# Fitting a minibinder to a charged, looping surface

How do you grip a surface that mixes acids, bases and exposed backbone with a few greasy side chains? Covering polar groups costs them their water, so a binder has to offer suitable partners in return. That is the problem posed by this site on a large polyvalent protein associated domain-containing protein from Oscillospiraceae.

Target sequence: MILTINEDAYRFKTLSEFKSSMSRGGDVEFKWKGTDYTLSSIWPNEKMKFSIGPCTRVEKDCTVYDTVDELLEYKVGGDRLRDIITQAEIIDRTL

Starting 74-residue minibinder: HEPKSYFVMVRRKREHGYRTVGKAFFPKEELDFVMSFVRELYGDFVFDEVYETKQGNRVYVYESENYDLELTAQ

Structure prediction before any mutation:
């Protein structure tokens, strides 16, 4: 196995930790199957929503969800975010 | 219609992706103040493009060497 270090300070240990972080307006940069993803909390029309994708514009080329539960169904290279976020390499995130 | 408020998001560019360094939503009357504060914190930006969201909100995109900025009129 290639030595893979996903530092404990960044790793989401549970889905509950992830949902709490996003509900507080968190942002996440993660890698999965060789692709980098940006996940942002945003406030279109003063309501918090969640943007995710391998994209450069927050809402232009990303998928936007109203709730964290809907966000968790996002397909990351064919895998659901809920199934992989605790295993993904977290490049950076709101602590 | 005429915008009632704005959402601004500033991100530091990274080798792979971005890190958000500032976010705010504010009423239209505070636009000049907020953008002056942003300029003071992060420096000057150059206009890049404008696009519309699926909800019809206009987004103004600005760039600098180390940051991008998206200003959403809503």
């Amino acid at each position: 196995m290639i030595l893979t270090i996903n530092e404990d300070a960044y790793r989401f240990k549970t889905l509950s930790e992830f949902k709490s972080s996003m509900s507080r307006g968190g942002d996440v940069e993660f890698k999965w199957k060789g692709t980098d993803y940006t996940l942002s909390s945003i406030w279109p029309n003063e309501k918090m929503k969640f943007s995710i994708g391998p994209c450069t514009r927050v809402e232009k080329d990303c998928t936007v969800y109203d709730t964290v539960d809907e966000l968790l169904e996002y397909k990351v290279g064919g895998d659901r975010l809920r199934d992989i976020i605790t295993q993904a390499e977290i490049i950076d995130r709101t602590l | 219609h005429e915008p009632k408020s704005y959402f601004v998001m500033v991100r530091r560019k990274r080798e792979h992706g971005y890190r958000t360094v500032g976010k705010a939503f504010f009423p239209k009357e505070e636009l000049d103040f907020v953008m002056s504060f942003v300029r003071e914190l992060y420096g000057d930006f150059v206009f890049d493009e404008v696009y519309e969201t699926k909800q019809g909100n206009r987004v103004y995109v600005y760039e600098s060497e180390n940051y991008d900025l998206e200003l959403t009129a809503q």

All structures and effects on binding here are computed, not measured. Each step makes substitutions in the binder and is compared with the baseline, the best design so far.

## 1. F7V+R11Q

In the binder's first strand, F7 rests against target I42 and W43, while R11 hydrogen-bonds to the backbone of target T56. What happens to binding in this variant?

Result: It is predicted to fall sharply, and no reliable pose emerges. Valine offers less hydrophobic surface and glutamine drops a charge, so either could be responsible.

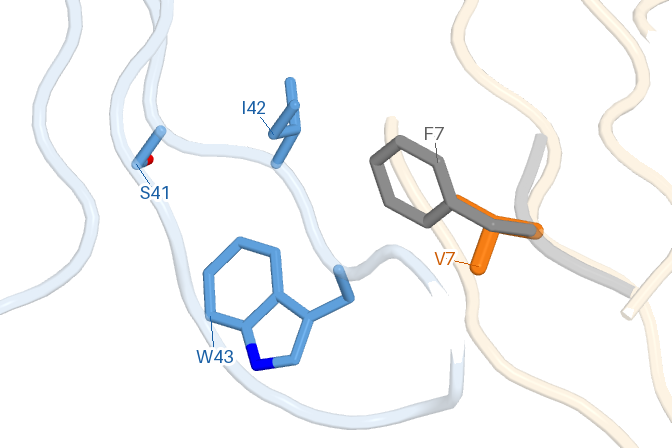
F7V, laid onto the earlier design's pose, near target S41, I42 and W43, with the old side chain gray, the new one orange and target residues blue. Here and below, any dashes link polar atoms that lie close in one sampled model; the description keeps to bonds found in a majority of the models.

## 2. D48N+E49Y

Both third-strand acids form salt bridges with target R57, and E49 also pairs with target K60. Gain, loss or wash?

Result: A large predicted loss, with the binder's placement uncertain. Removing two negative charges opposite a basic patch is the likely cause.

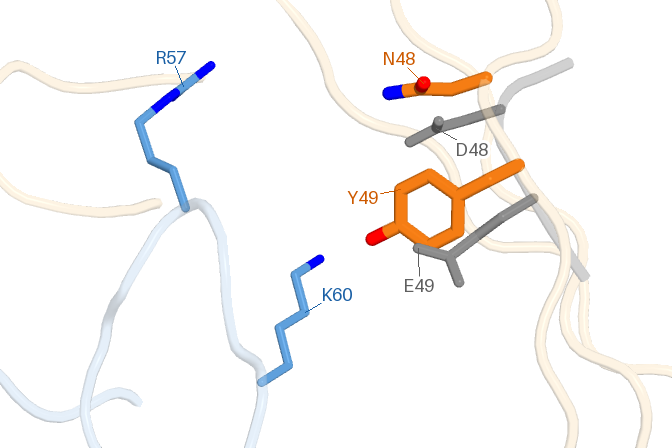
E49Y and D48N beside target R57 and K60.

## 3. Y51M+D68E

Third-strand Y51 lies against target R57, E59 and K60 and hydrogen-bonds to that glutamate's backbone. Fifth-strand D68 grazes target T56. How does this pair change binding?

Result: It erodes predicted binding and leaves no dependable pose. Methionine lacks tyrosine's ring and hydroxyl, though the longer acid may also contribute.

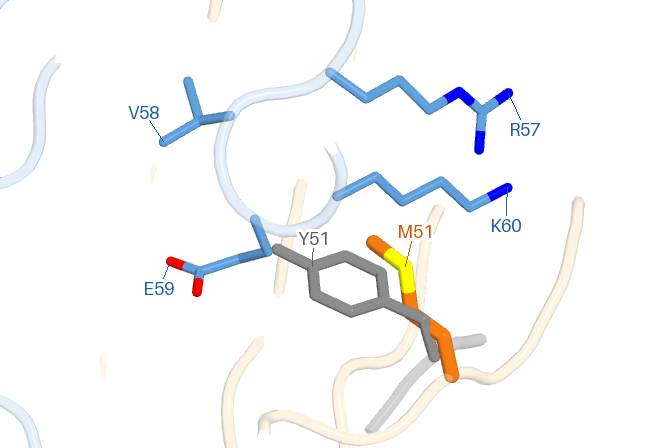
Y51M with target R57, V58, E59 and K60.

## 4. S5D+N57G+Q74R

Binder S5 hydrogen-bonds to target E46, and fourth-strand N57 to target N45. The terminal Q74 bonds to the backbone of target W43 and N45. Is this variant an improvement?

Result: No, it is predicted to be on par, so the baseline stays. D5 sits near a like charge, G57 loses steady contact and R74 only brushes the target. Binder F25 gains contact with target N45, but that hardly explains the tolerance.

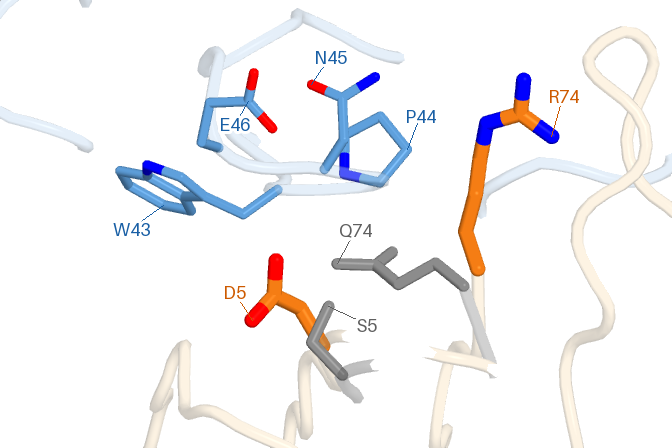
Q74R and S5D around target W43, P44, N45 and E46.

## 5. N57P

Binder N57 offers its amide as a hydrogen-bond partner to target N45. Does proline tend to improve or spoil binding?

Result: Here it spoils predicted binding, and the pose becomes uncertain. Proline gives up the hydrogen bond and restricts the backbone, which may be awkward in this particular sequence.

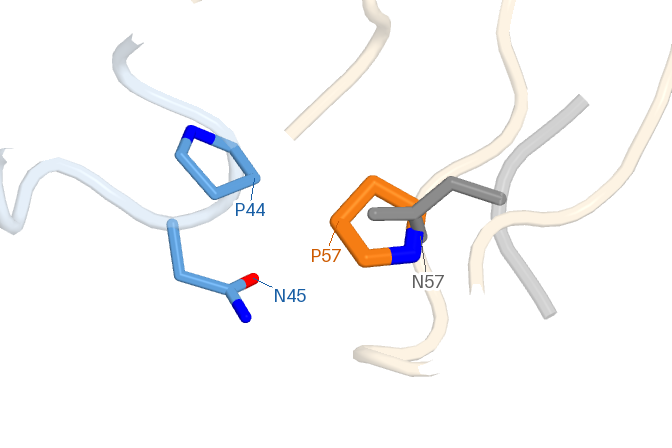
N57P next to target P44 and N45.

## 6. F7Y+H16N+T53N

Binder F7 contacts target I42 and W43, loop residue H16 touches target D36, and third-strand T53 meets target E59. Where does binding go?

Result: Down, by prediction, with no trustworthy pose. A hydroxyl at position 7 might suit its hydrophobic neighbors poorly, but the three effects cannot be separated.

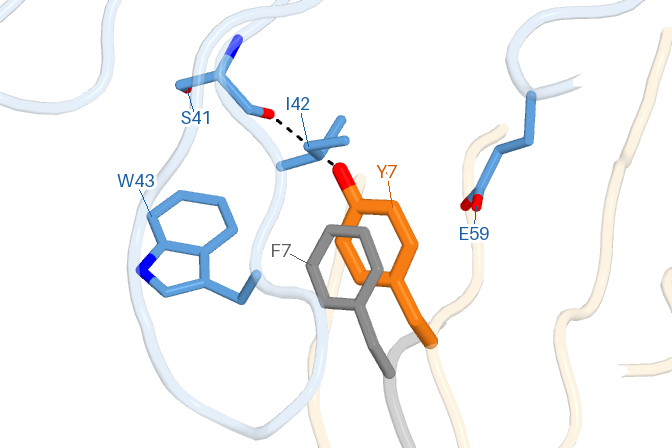
F7Y, with target S41, I42, W43 and E59 drawn.

## 7. R19V

On the binder's second strand, R19 forms a salt bridge with target D92. Gain, loss or wash?

Result: A predicted wash, and the baseline stands. Valine still touches target D92, and binder R14 picks up target I91. The bridge seems dispensable, perhaps because water competes well for exposed charges.

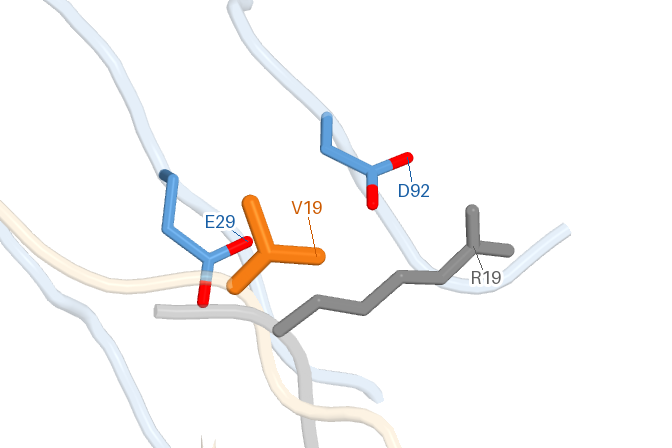
R19V near target E29 and D92.

## 8. K23M

Second-strand K23 pairs with target D27, hydrogen-bonds to the backbone of target G25 and S41 and to that serine's side chain, and leans on target W43. What does methionine do to binding?

Result: It severely erodes predicted binding, and no convincing pose remains. Methionine has similar reach but no ammonium group, so this cluster of oxygens probably needs a charged donor.

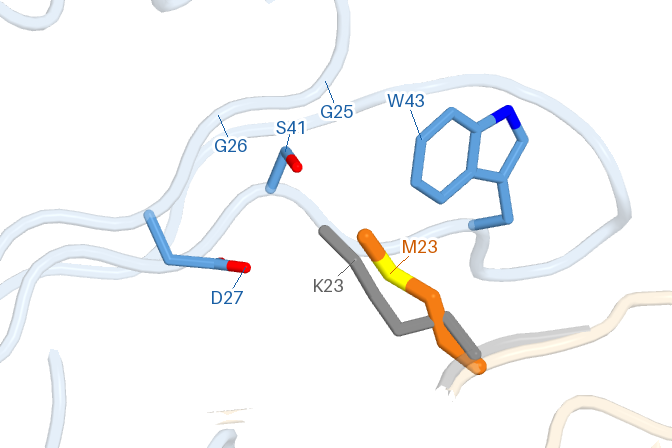
K23M, laid onto the earlier design's pose, among target G25, G26, D27, S41 and W43.

## 9. F25L

Further along that strand, binder F25 sits against target E46. Is leucine an improvement?

Result: Yes, a predicted improvement, and F25L enters the baseline. Leucine touches the same glutamate, so the contacts do not explain the gain. A smaller side chain may simply fit more comfortably.

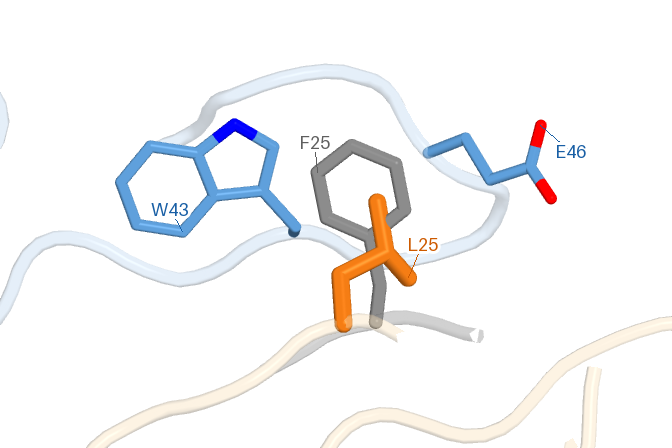
F25L beside target W43 and E46.

## 10. N57P+Q74N

Binder N57 bonds to target N45, while Q74 contacts target P44 and bonds to the backbone on either side of it. Does this pair help or hurt?

Result: It helps predicted binding, and both substitutions are kept. P57 nestles against target P44 and N45, and the shorter N74 preserves the backbone bonds. Binder L25 now reaches target W43, and binder Q55 gains a backbone hydrogen bond to target N45.

Proline fared worse in step 5, so its value apparently depends on L25, N74 or both.

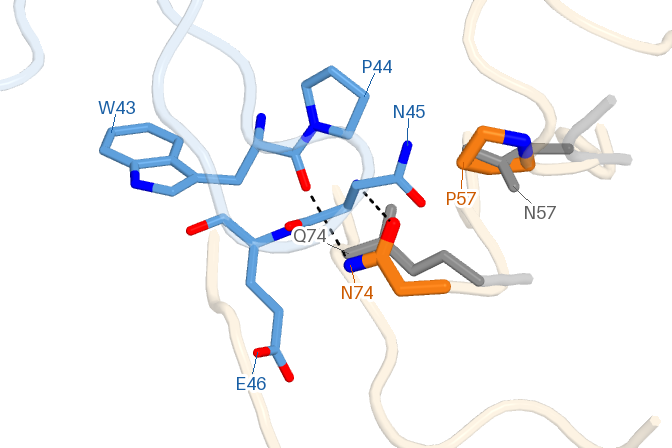
Q74N and N57P along target W43, P44, N45 and E46.

## 11. H16N+F37L+D68H

Binder H16 skims target D36, and D68 skims target T56 and R57. F37, in the binder's helix, has no steady target contact. What happens to binding?

Result: It is predicted to drop. N16 gains a hydrogen bond to target D36, but H68 only grazes target R57. Binder D48 loses its salt bridge and Y51 its bond to the target backbone. L37 stays off the interface and could be disturbing the binder's own packing.

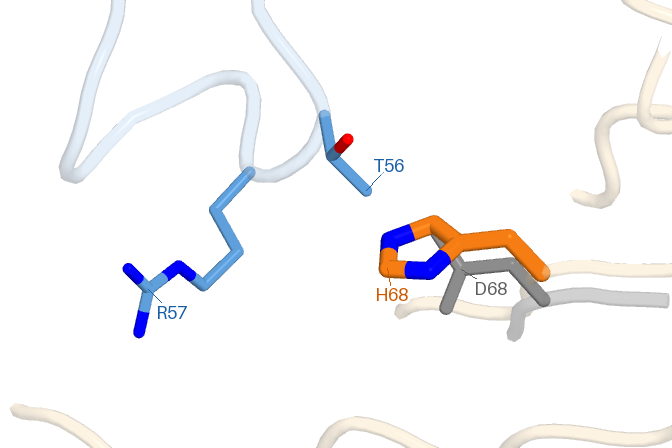
D68H near target T56 and R57.

## 12. M9R+P57N+D68N

First-strand M9 lightly touches target D27, S40, S41, I42 and V58. Binder P57 rests on target P44 and N45, and D68 skims target T56 and R57. Gain, loss or wash?

Result: A large predicted loss. R9 bonds to target S40 and pairs with target E59, N57 regains its hydrogen bond, and N68 makes little contact. The new bonds may not repay crowding a charge into the interface, although losing proline could also matter.

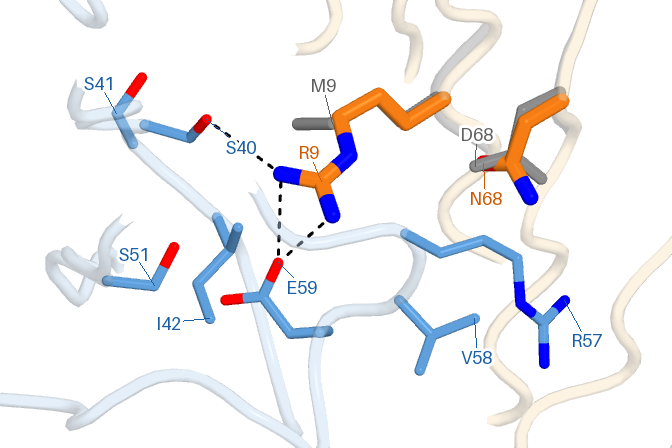
M9R and D68N with target S40, S41, I42, S51, R57, V58 and E59.

## 13. S5K

At the start of the binder's first strand, S5 touches and hydrogen-bonds to target E46. How does lysine change binding?

Result: Predicted binding falls steeply. K5 touches the glutamate without forming a salt bridge, and binder R11 and R14 lose polar contacts. Aspartate also gave up the hydrogen bond in the neutral step 4, so lysine's length or charge is the likelier trouble.

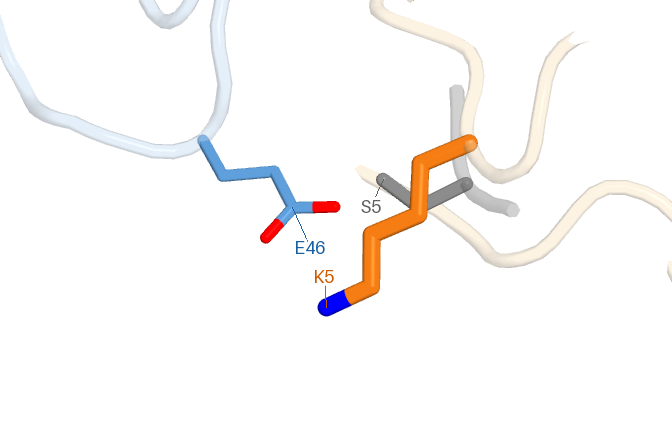
S5K opposite target E46.

## 14. T53S

Binder T53 packs against target E59, and serine removes just a methyl group. Is that an improvement?

Result: No, the prediction is about level, so threonine stays. S53 hydrogen-bonds to target E59 and binder R11 to target S40, while binder R14 loses its bridge to target D92. The exchanges seem to cancel.

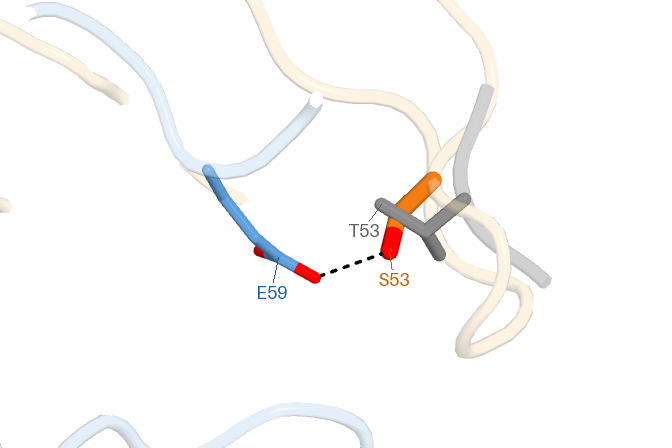
T53S beside target E59.

## 15. H16N+T20I+D68H

Binder H16 and D68 have only glancing contacts, and second-strand T20 lies against target D27. Does this trio improve or spoil binding?

Result: It improves predicted binding, and all three join the baseline. I20 settles on target T38, H68 on target V58, and N16 brushes target C55 and T56. Binder R11 now pairs with target E59, and binder Y18 forms a backbone-to-backbone bond with target C55.

The interface appears to have shifted. Compared with step 11, this variant adds I20 and keeps F37, and either may make the difference.

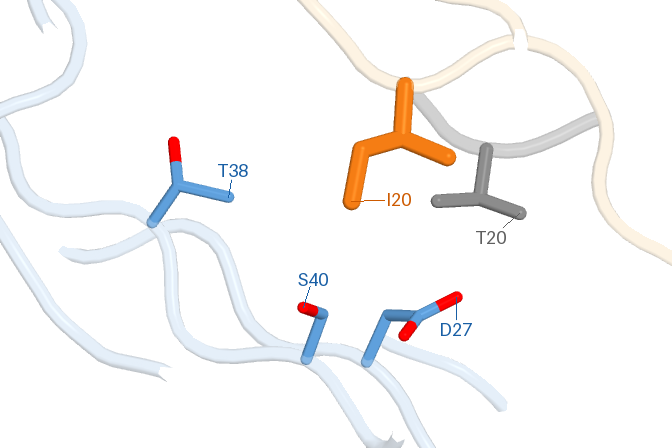
T20I near target D27, T38 and S40.

## 16. Y51H

Binder Y51 now packs against target K60. What happens to binding with histidine there?

Result: It is predicted to drop sharply, with no settled pose. The smaller, more polar ring probably covers the lysine's hydrocarbon stem less well, consistent with the loss when methionine was tried in step 3.

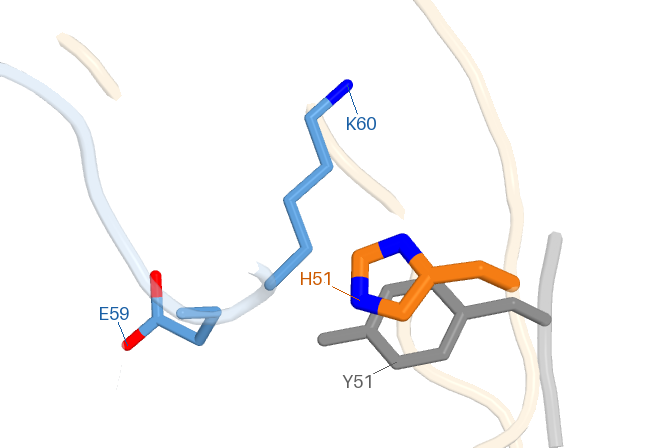
Y51H with target E59 and K60.

## 17. F7M+E70M

Binder F7 still rests on target I42 and W43. Fifth-strand E70 hydrogen-bonds to the backbone of target E59, despite their like charges. Gain, loss or wash?

Result: A large predicted loss. Both methionines keep the packing partners, but M7 has no rigid ring and M70 loses the backbone bond. Either cost could outweigh the relief from charge repulsion.

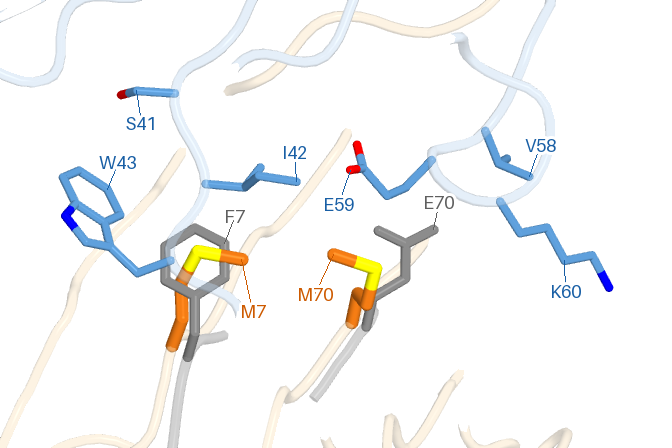
F7M and E70M with target S41, I42, W43, V58, E59 and K60.

## 18. T53S

In the current baseline, binder T53 has no steady contact with the target. How does serine change binding here?

Result: It boosts predicted binding and is kept. S53 also stays clear of the target, and binder N74 loses a contact with target E46, so contacts offer no explanation. The same substitution was neutral in step 14, suggesting that its effect depends on the surrounding sequence.

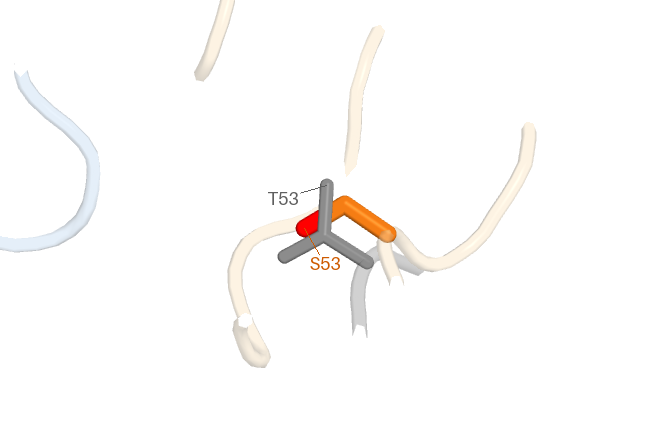
T53S, with no target residue close enough to be drawn.

## What this target wants

The best design carries H16N+T20I+F25L+T53S+N57P+D68H+Q74N. It is predicted to bind far better than the start, with a confidently modelled interface.

Final sequence: HEPKSYFVMVRRKRENGYRIVGKALFPKEELDFVMSFVRELYGDFVFDEVYESKQGPRVYVYESENYHLELTAN

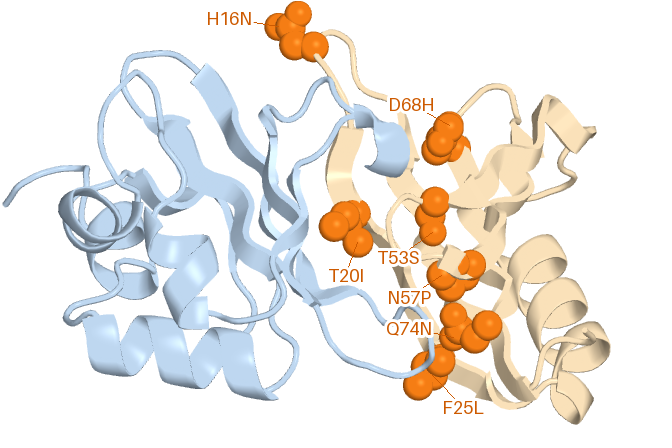
The whole final complex, with the target pale blue, the binder pale orange and side chains that differ from the start as orange spheres.

The predictions favor lysine at binder position 23, facing target G25, D27 and S41, and tyrosine at 51 against target K60. Phenylalanine at 7 suits target I42 and W43, though it was only ever changed alongside other residues.

Around the target loop from W43 to E46, they favor compact binder side chains: serine at 5, leucine at 25, and proline at 57 together with asparagine at 74. Elsewhere, binder I20 and H68 supply packing, Y18 and E70 bond to the target backbone, and R11 and E49 pair with target E59 and K60. Serine at 53 helps only in the later background.

The models argue against methionine at binder position 23, histidine at 51, lysine at 5, and neutralizing both acids at 48 and 49. They also caution against trusting an extra polar contact, or an earlier result, once the neighboring residues have changed.